The target is a DUF1844 domain-containing protein from unclassified Theionarchaea, possibly represented here by a single domain. Its site is a largely helical surface with an adjoining loop, and the binder is an antibody Fv.

Target sequence: MSEESTEPVMDFSIYVLNLVTAALYAFGDLGDEKEKDINTAKSIIDILTMLKEKTKGNLTPEEKKILSESIHDMQMRYLKEIKYL

Starting heavy and light chains: VH: QVQLVQSGAEVKKPGSSVKVSCKASGGSINRYFSSWVRQAPGQGLEWMGWILALADMTNYAQKFQGRVIITADESSNTAYMELNSLKSEDTAVYYCAKGSVSPVDDNPLVYTLSLDIWGQGTMVTVSS VL: DIVLTQTPLSLPVSLGDQASISCRSSQSHVYGNGKMVVHWYLQKPGQSPKLLIYKTSNRASGVPDRFSGSGSGTDFTLKISRVEAEDLGVYFCSQSFVTQPITFGAGTKLELK

In silico complex, binder last:
């Protein structure tokens, strides 16, 4: 049951954006290059991947596209980080 | 140090569109949210929307949903705001601003944006 | 949308006075159990706004220590310990979260008596 009467309403795409923001921040991409938290970034990718599985068959085409592209982009960013030259 | 330089003033007729550019130097637009805020003469600040260029994700204020398109071009390090179906009440100075993200209380799910660098503003006048 | 109510809307001062500006939020939290924070901007005539205070109490780079921010819950305050001529202008509070529309207070004009 929704609790929308006391909190801002948030759609699925905005939630995905928030998780992408958190992952990029953990990678150190949104700000100074100081501390990176790659474990947190990886955990967020795992959360996005779990959301993809749990929402299968229940997303609009746009929501599905945003989620799939976000996972792909974050996984590629993670691979870049661990395959450091 | 990021600097934001906007395109020049425009005079537009009702029903037309305007596209304002915001070129960044001293840093990549991929490292922050590009936000757009307008100010009608003698009025306060009104947020229109932002783009996170790195992820190609946008959010628009409800008032402008369907009329505003915010984009970014990574190769030119430039953000754009297009406002369609202009009306006289759209006469305003349009600002782009760098939205710097940080967590609130170290909460990994709550992020705030401070608008720490602003462009010089672009006056858009809508008159017949 | 989260509404921010600023008081006063006009604040006449003499140079050297202490000034205090209030910003009250319609909500004490945002989604995700996030506590409300506000940012403060100064706009001088004919200029773009400039960030003064972010996350309620942190001074932006280059902002003198006579500016301080405080608050929690729904009530937030900007204080200027000794007003200088360069401090005159319009002060806006703002809330801005990735998951919410950005909103601004109506502004407080700090002006000479």
């Amino acid at each position: 049951m929704s609790e929308e009467s006391t909190e801002p309403v948030m759609d699925f795409s905005i939630y995905v954006l928030n998780l992408v923001t958190a992952a990029l921040y953990a990678f150190g991409d949104l700000g100074d290059e100081k501390e990176k938290d790659i474990n947190t970034a990886k955990s967020i990718i795992d959360i996005l991947t779990m959301l993809k599985e749990k929402t299968k068959g229940n997303l609009t085409p746009e929501e599905k596209k945003i989620l799939s592209e976000s996972i792909h982009d974050m996984q590629m960013r993670y691979l870049k980080e661990i395959k450091y030259l | 140090q990021v600097q934001l330089v906007q395109s020049g003033a425009e005079v537009k007729k009702p029903g037309s569109s305007v596209k304002v550019s915001c070129k960044a130097s001293g840093g990549s637009i991929n490292r922050y949210f590009s936000s757009w805020v307008r100010q009608a003469p003698g009025q306060g600040l009104e947020w229109m929307g932002w783009i996170l260029a790195l992820a190609d994700m946008t959010n628009y204020a409800q008032k402008f949903q369907g009329r505003v398109i915010i984009t970014a071009d990574e190769s030119s390090n430039t953000a754009y705001m297009e406002l369609n179906s202009l009306k006289s009440e759209d006469t305003a100075v349009y600002y782009c601003a760098k939205g710097s993200v940080s967590p609130v209380d170290d909460n990994p799910l709550v992020y705030t944006l401070s608008l720490d660098i602003w462009g010089q503003g672009t006056m858009v006048t809508v008159s017949s | 949308d989260i509404v921010l109510t600023q008081t006063p809307l006009s604040l006449p001062v003499s140079l050297g006075d202490q000034a205090s500006i209030s910003c009250r939020s319609s909500q004490s939290h945002v989604y995700g159990n996030g506590k409300m924070v506000v940012h403060w901007y100064l706009q001088k005539p004919g200029q773009s706004p400039k960030l003064l205070i972010y996350k309620t109490s942190n001074r932006a780079s280059g902002v003198p220590d006579r500016f301080s921010g405080s608050g929690s819950g729904t009530d937030f305050t900007l204080k200027i310990s000794r007003v200088e001529a360069e401090d005159l202008g319009v002060y806006f509070c703002s809330q801005s979260f990735v998951t919410q529309p950005i909103t601004f207070g109506a502004g407080t004009k700090l002006e000479l008596k």

Residues are numbered sequentially along each chain, not by an antibody convention. All structures and binding effects described here come from computation rather than measurement.

In the starting design, heavy Phe33, Trp50, Leu54, Met57 and Tyr111 lie along the target helix from Val16 to Tyr25. Heavy Arg31 reaches the target loop at Gly28 to Gly31, while light Thr99 meets target Met10, Ile14 and Asn18.

Round 1 changes heavy arginine 31 to lysine and heavy leucine 54 to histidine, and the complex is predicted to be about as stable as the starting one. In CDR-H1, Arg31 hydrogen-bonds to the backbone of target Gly28, Asp29 and Gly31, whereas Lys31 makes only a main-chain bond to Gly31. In CDR-H2, His54 rests against target Leu24 as leucine does. The replacements may offset each other, and neither is kept.

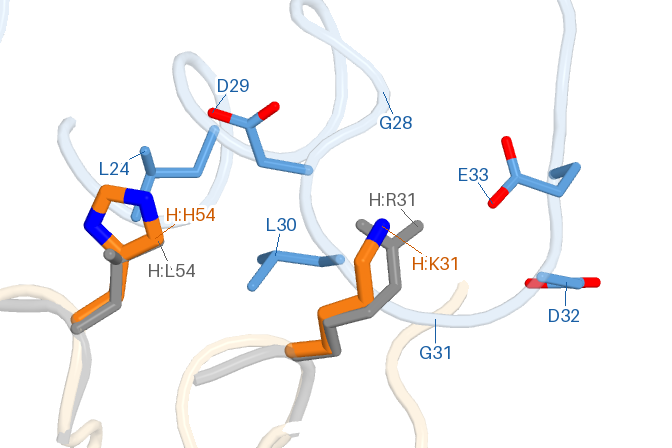
Heavy arginine 31 to lysine and leucine 54 to histidine, with old side chains gray, new ones orange, and target Leu24 and Gly28 to Glu33 blue. These views use one predicted model apiece and draw its polar contacts as dashes; only those that persist from model to model count as bonds in the text.

Round 2 changes heavy tyrosine 32 to tryptophan and heavy leucine 54 to asparagine, and the complex shows improved predicted binding. Either ring at heavy position 32 only grazes target Leu30, and Asn54 retains the contact with target Leu24. A polar amide may suit this spot near the target loop better than leucine, although the contacts do not explain the gain. This design becomes the running best.

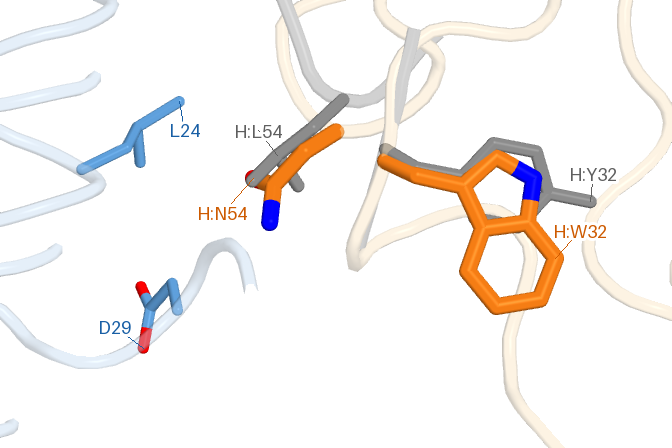
Heavy leucine 54 to asparagine and tyrosine 32 to tryptophan, with target Leu24 and Asp29.

In round 3, the mutant with heavy asparagine 54 to aspartate and heavy tyrosine 111 to isoleucine is expected to bind about as avidly as the running best. Asp54 gives up target Leu24 and places its negative charge near target Asp29. In CDR-H3, Tyr111 covers target Thr21, Ala22 and Tyr25, of which Ile111 keeps only Ala22. Heavy Val101, Pro108 and Leu109 newly reach target Tyr25, Thr40 and Ile44, respectively, which may compensate. Neither replacement is retained.

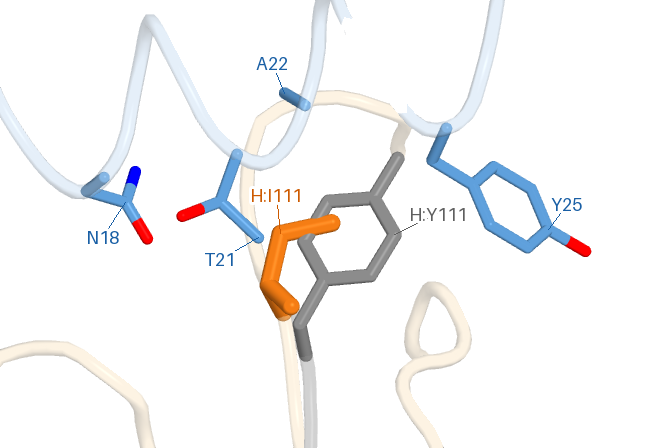
Heavy tyrosine 111 to isoleucine, with target Asn18, Thr21, Ala22 and Tyr25.

Round 4 returns heavy tryptophan 32 to tyrosine, and the modelled complex is about equally stable. Both residues sit at the fringe of target Leu30. The reversal points to heavy Asn54 as the likely source of the gain in round 2, though the running best keeps Trp32.

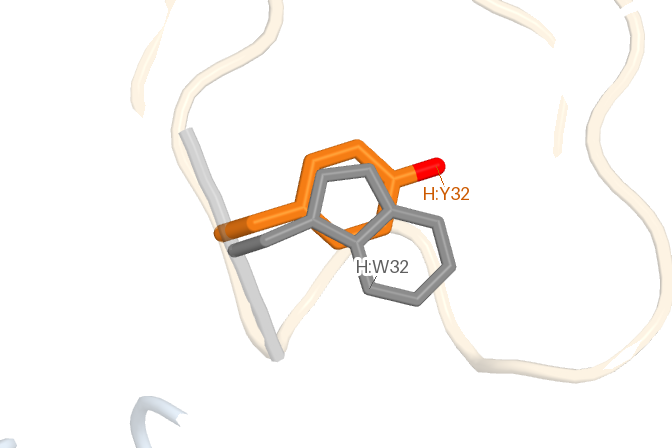
Heavy tryptophan 32 to tyrosine, with no target residue near enough to draw.

Round 5 changes heavy phenylalanine 33 to aspartate and heavy valine 101 to lysine, and predicted binding is severely impaired. Phe33 lies against target Thr21, while Asp33 finds no lasting partner. Lys101 trades valine's contact with target Leu30 for Thr21 and Tyr25, including a backbone hydrogen bond to the latter, and heavy Pro103 loses Tyr25. Bringing charges onto this mostly nonpolar patch is plausibly costly, but the two effects cannot be separated. Both are discarded.

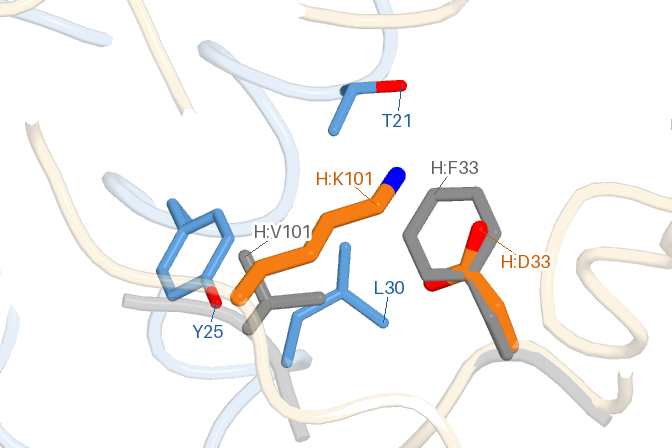
Heavy valine 101 to lysine and phenylalanine 33 to aspartate, with target Thr21, Tyr25 and Leu30.

In round 6, the mutant with heavy asparagine 54 to leucine and light threonine 99 to leucine is expected to bind far less avidly than the running best. Heavy position 54 touches target Leu24 either way. In CDR-L3, Leu99 adds target Leu17 to threonine's contacts with Ile14 and Asn18, but heavy Trp50 and light Val98 both lose Leu17. This rearrangement may compound the loss of Asn54, and the pair is dropped.

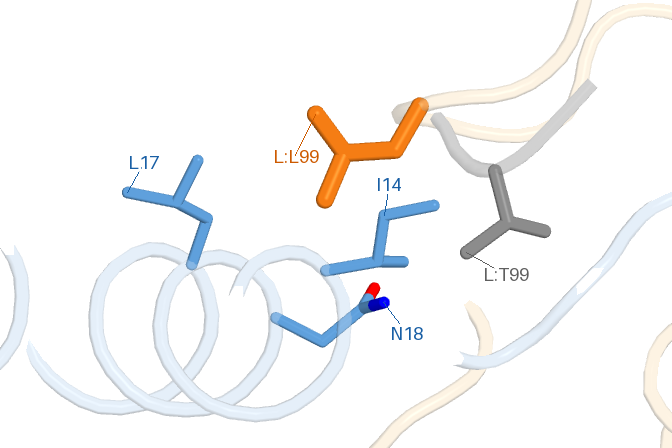
Light threonine 99 to leucine near target Ile14, Leu17 and Asn18, with the old binder laid onto the new pose.

Round 7 changes light threonine 99 to isoleucine, leaving the computed stability about the same. Ile99 keeps target Ile14 and Asn18 and adds Met10, without displacing its neighbours from target Leu17. Isoleucine shares threonine's beta branching, which may explain why it is tolerated. The running best keeps Thr99.

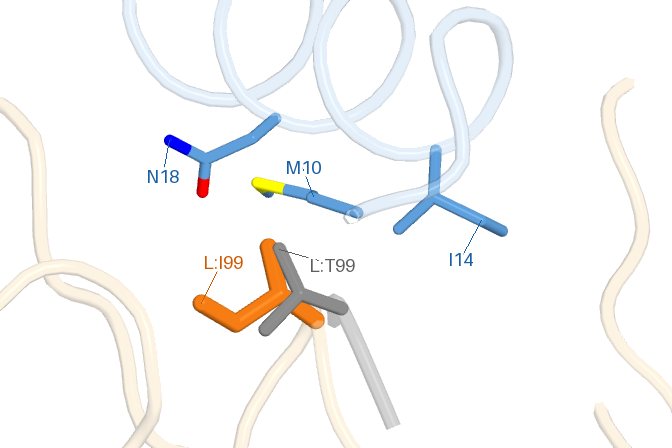
Light threonine 99 to isoleucine, with target Met10, Ile14 and Asn18.

Round 8 changes heavy leucine 52 to phenylalanine and heavy asparagine 54 to serine, and the modelled complex shows greatly impaired binding. Leu52 only skims target Thr21, Leu24 and Leu30, whereas Phe52 presses on Leu24, Asp29 and Leu30. Ser54 lets go of target Leu24, heavy Phe33 loses target Thr21, and heavy Trp50 and Met57 lose target Leu17. The larger ring may lever CDR-H2 off the helix, though serine could also contribute. Neither is adopted.

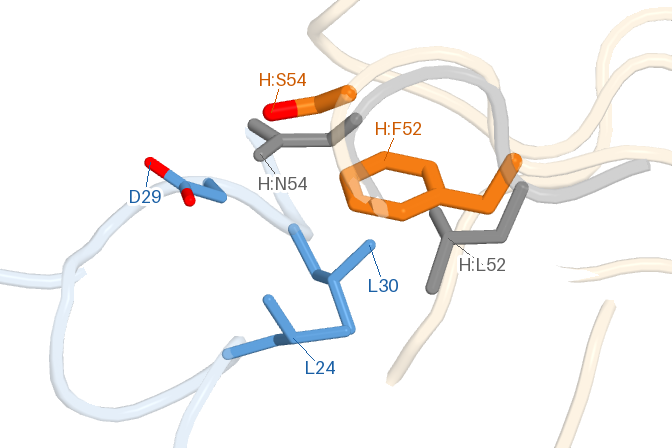
Heavy leucine 52 to phenylalanine and asparagine 54 to serine near target Leu24, Asp29 and Leu30, with the old binder laid onto the new pose.

In round 9, the heavy tyrosine 111 to arginine mutant is expected to bind less avidly than the running best. Arg111 keeps target Tyr25 but leaves Thr21 and Ala22, and a new contact between heavy Val101 and target Tyr25 does not make up the difference. A long, charged side chain seems a poor cover for these small helix residues, and it is not kept.

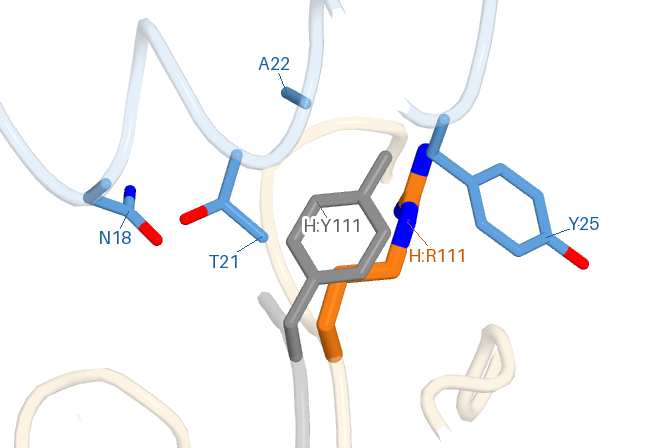
Heavy tyrosine 111 to arginine, with target Asn18, Thr21, Ala22 and Tyr25.

Round 10 changes heavy tryptophan 50 to glutamate and heavy serine 102 to arginine, and the complex is predicted to be less stable. The indole of Trp50 covers target Leu17, while Glu50 makes no persistent contact. Heavy position 102 stays peripheral, brushing target Asp32 instead of Tyr25. Heavy Phe33 and Asn54 also lose their helix contacts, and heavy Leu109 its backbone hydrogen bond to target Asn18. Lost hydrophobic cover is a plausible cause, though it is not isolated. Both replacements are dropped.

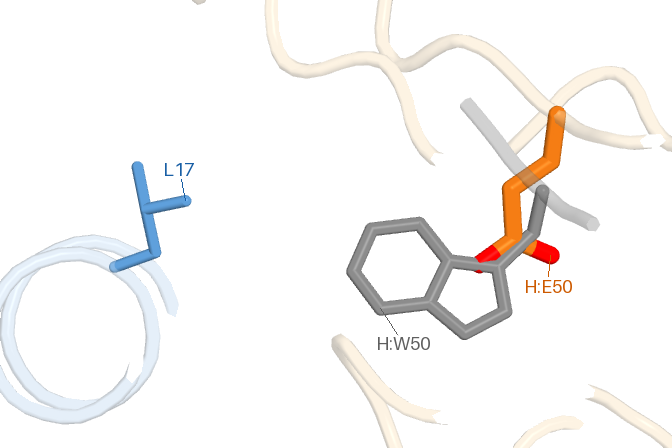
Heavy tryptophan 50 to glutamate, with target Leu17.

Round 11 changes heavy arginine 31 to lysine and heavy methionine 57 to tryptophan, and computed binding is strongly impaired. Lys31 retains target Gly28 and Asp29 but lacks arginine's hydrogen bonds to Gly31 and its salt bridge to Glu33. Trp57 keeps target Leu17 and loses Val20, while heavy Phe33, Trp50 and Asn54 come away from the helix. Since lysine is tolerated in round 1, the bulky tryptophan is the likelier cause, although the backgrounds differ. The running best stands.

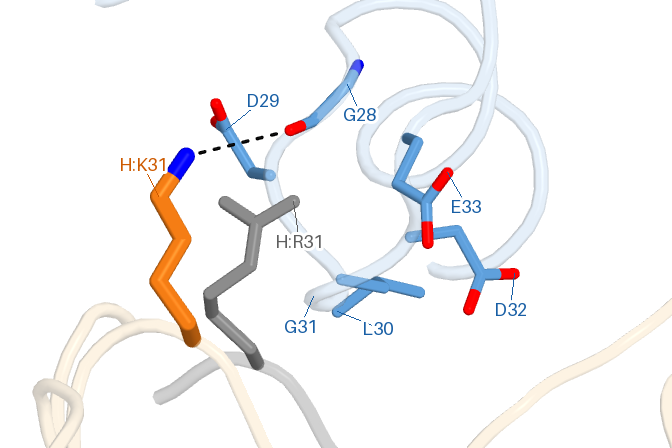
Heavy arginine 31 to lysine, with target Gly28 to Glu33.

In round 12, the mutant with heavy proline 108 to asparagine and light threonine 99 to tyrosine is expected to bind much less avidly than the running best. Heavy position 108 remains in marginal contact with target Ala22. Tyr99 leaves target Ile14 and hydrogen-bonds to Thr21 and the Leu17 backbone, but heavy Phe33, Trp50 and Asn54 again lose their partners. The ring may intrude on the heavy chain's footing, or removing proline may loosen CDR-H3. Neither is carried forward.

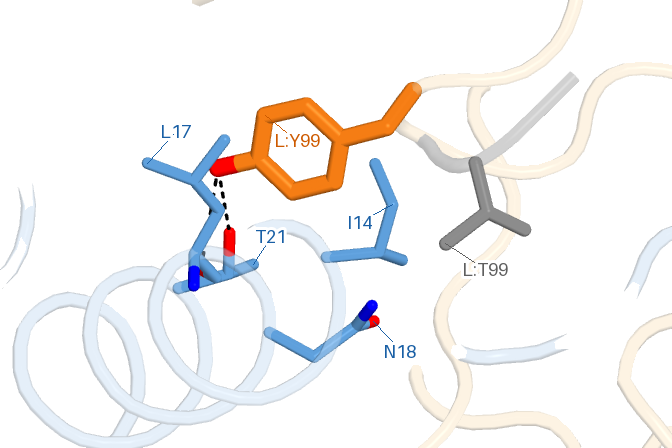
Light threonine 99 to tyrosine near target Ile14, Leu17, Asn18 and Thr21, with the old binder laid onto the new pose.

Round 13 changes heavy tyrosine 111 to leucine, and the complex is predicted to be more stable. Leu111 holds target Thr21 and Ala22 and releases Tyr25. Heavy Val101 now reaches target Thr21 and Tyr25, and heavy Pro108 meets target Thr40. Val101 also gains Tyr25 in the isoleucine and arginine variants, so leucine's advantage may lie in making room while still covering both Thr21 and Ala22. It joins the running best.

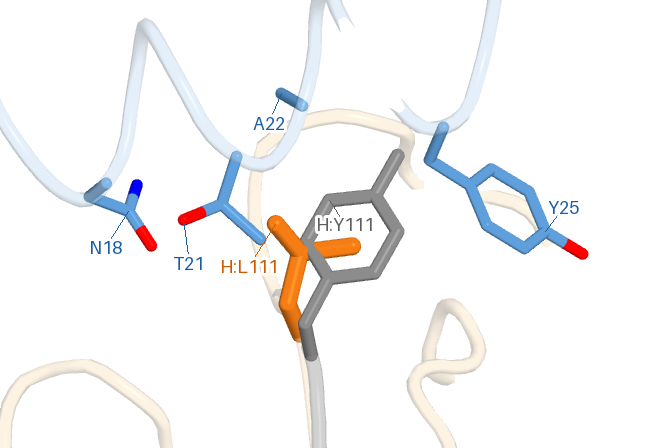
Heavy tyrosine 111 to leucine, with target Asn18, Thr21, Ala22 and Tyr25.

Round 14 changes heavy arginine 31 to tyrosine, and the complex shows sharply impaired predicted binding. Tyr31 still lies against target Asp29, but the hydrogen bonds to the backbone of Gly28, Asp29 and Gly31 disappear. With no other contact changing, this suggests that the loop needs a flexible, positively charged hydrogen-bond donor. Arg31 stays.

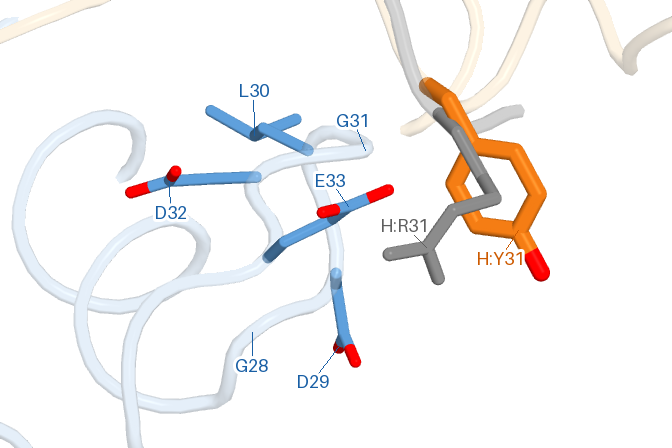
Heavy arginine 31 to tyrosine, with target Gly28 to Glu33.

In round 15, the mutant with heavy phenylalanine 33 to valine and light glycine 34 to alanine is expected to bind more avidly than the running best. Val33 gives up target Thr21, and light position 34, in CDR-L1, has no consistent target contact before or after. Heavy Leu52 now settles onto target Thr21, Leu24 and Leu30, while light Val98 loses target Leu17. Removing the ring may let Leu52 approach, and alanine may stiffen its loop, but neither effect is isolated. Both are carried forward.

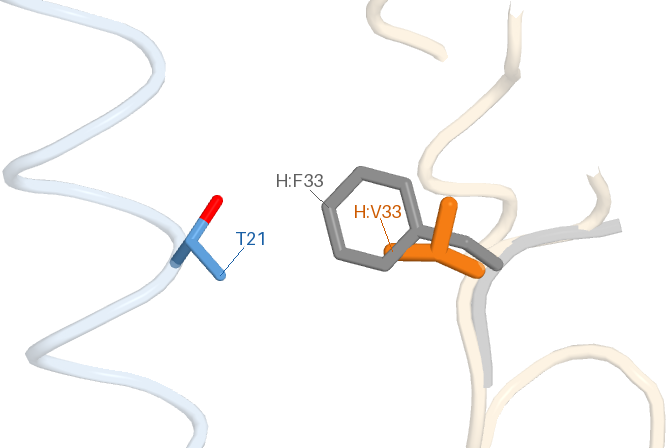
Heavy phenylalanine 33 to valine, with target Thr21.

Round 16 changes heavy proline 108 to arginine and heavy leucine 109 to asparagine, and the modelled complex is far less stable. Pro108 rests on target Thr40, and Leu109 on target Ile44 with a backbone hydrogen bond to Asn18. Their polar replacements make only glancing contacts. Elsewhere, heavy Arg31 meets target Lys34, and target Asp32 gains a salt bridge to heavy Lys98 but also nears the like-charged heavy Asp116. Lost nonpolar packing by CDR-H3 probably dominates, and the pair is discarded.

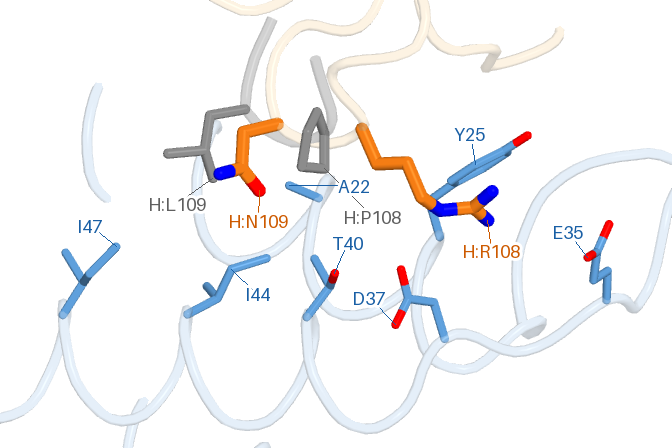
Heavy leucine 109 to asparagine and proline 108 to arginine, with target residues including Ala22, Tyr25, Asp37, Thr40 and Ile44.

The overall best is the round 15 design, which carries heavy Trp32, Val33, Asn54 and Leu111 and light Ala34. It is predicted to bind far better than the starting design, and its interface is modelled with confidence.

Final heavy and light chains: VH: QVQLVQSGAEVKKPGSSVKVSCKASGGSINRWVSSWVRQAPGQGLEWMGWILANADMTNYAQKFQGRVIITADESSNTAYMELNSLKSEDTAVYYCAKGSVSPVDDNPLVLTLSLDIWGQGTMVTVSS VL: DIVLTQTPLSLPVSLGDQASISCRSSQSHVYGNAKMVVHWYLQKPGQSPKLLIYKTSNRASGVPDRFSGSGSGTDFTLKISRVEAEDLGVYFCSQSFVTQPITFGAGTKLELK

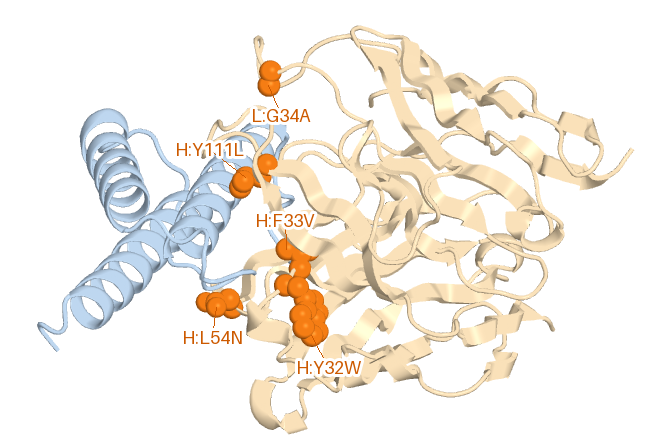
The whole final complex, with the target pale blue, the binder pale orange and side chains that differ from the start as orange spheres.

The predictions favor a binder that covers the target helix with closely fitting nonpolar side chains and hydrogen-bonds to the adjoining loop through heavy Arg31. Heavy Trp50 and Met57 cover target Leu17, while the aliphatic heavy Leu52, Val101 and Leu111 share target Thr21, Ala22, Leu24, Tyr25 and Leu30. Heavy Pro108 and Leu109 extend this surface to target Thr40 and Ile44. The favored supporting residues are asparagine at heavy 54, a compact beta-branched side chain at light 99, and valine at heavy 33 together with alanine at light 34.

The predictions disfavor tyrosine at heavy 31, charges on the nonpolar patch, and polar replacements of heavy 108 and 109 together. They also caution against aromatic bulk at heavy 52, heavy 57 or light 99, although that evidence comes from paired replacements. Every variant that separates heavy position 50 from target Leu17 is predicted to bind less well, whatever contacts it gains elsewhere.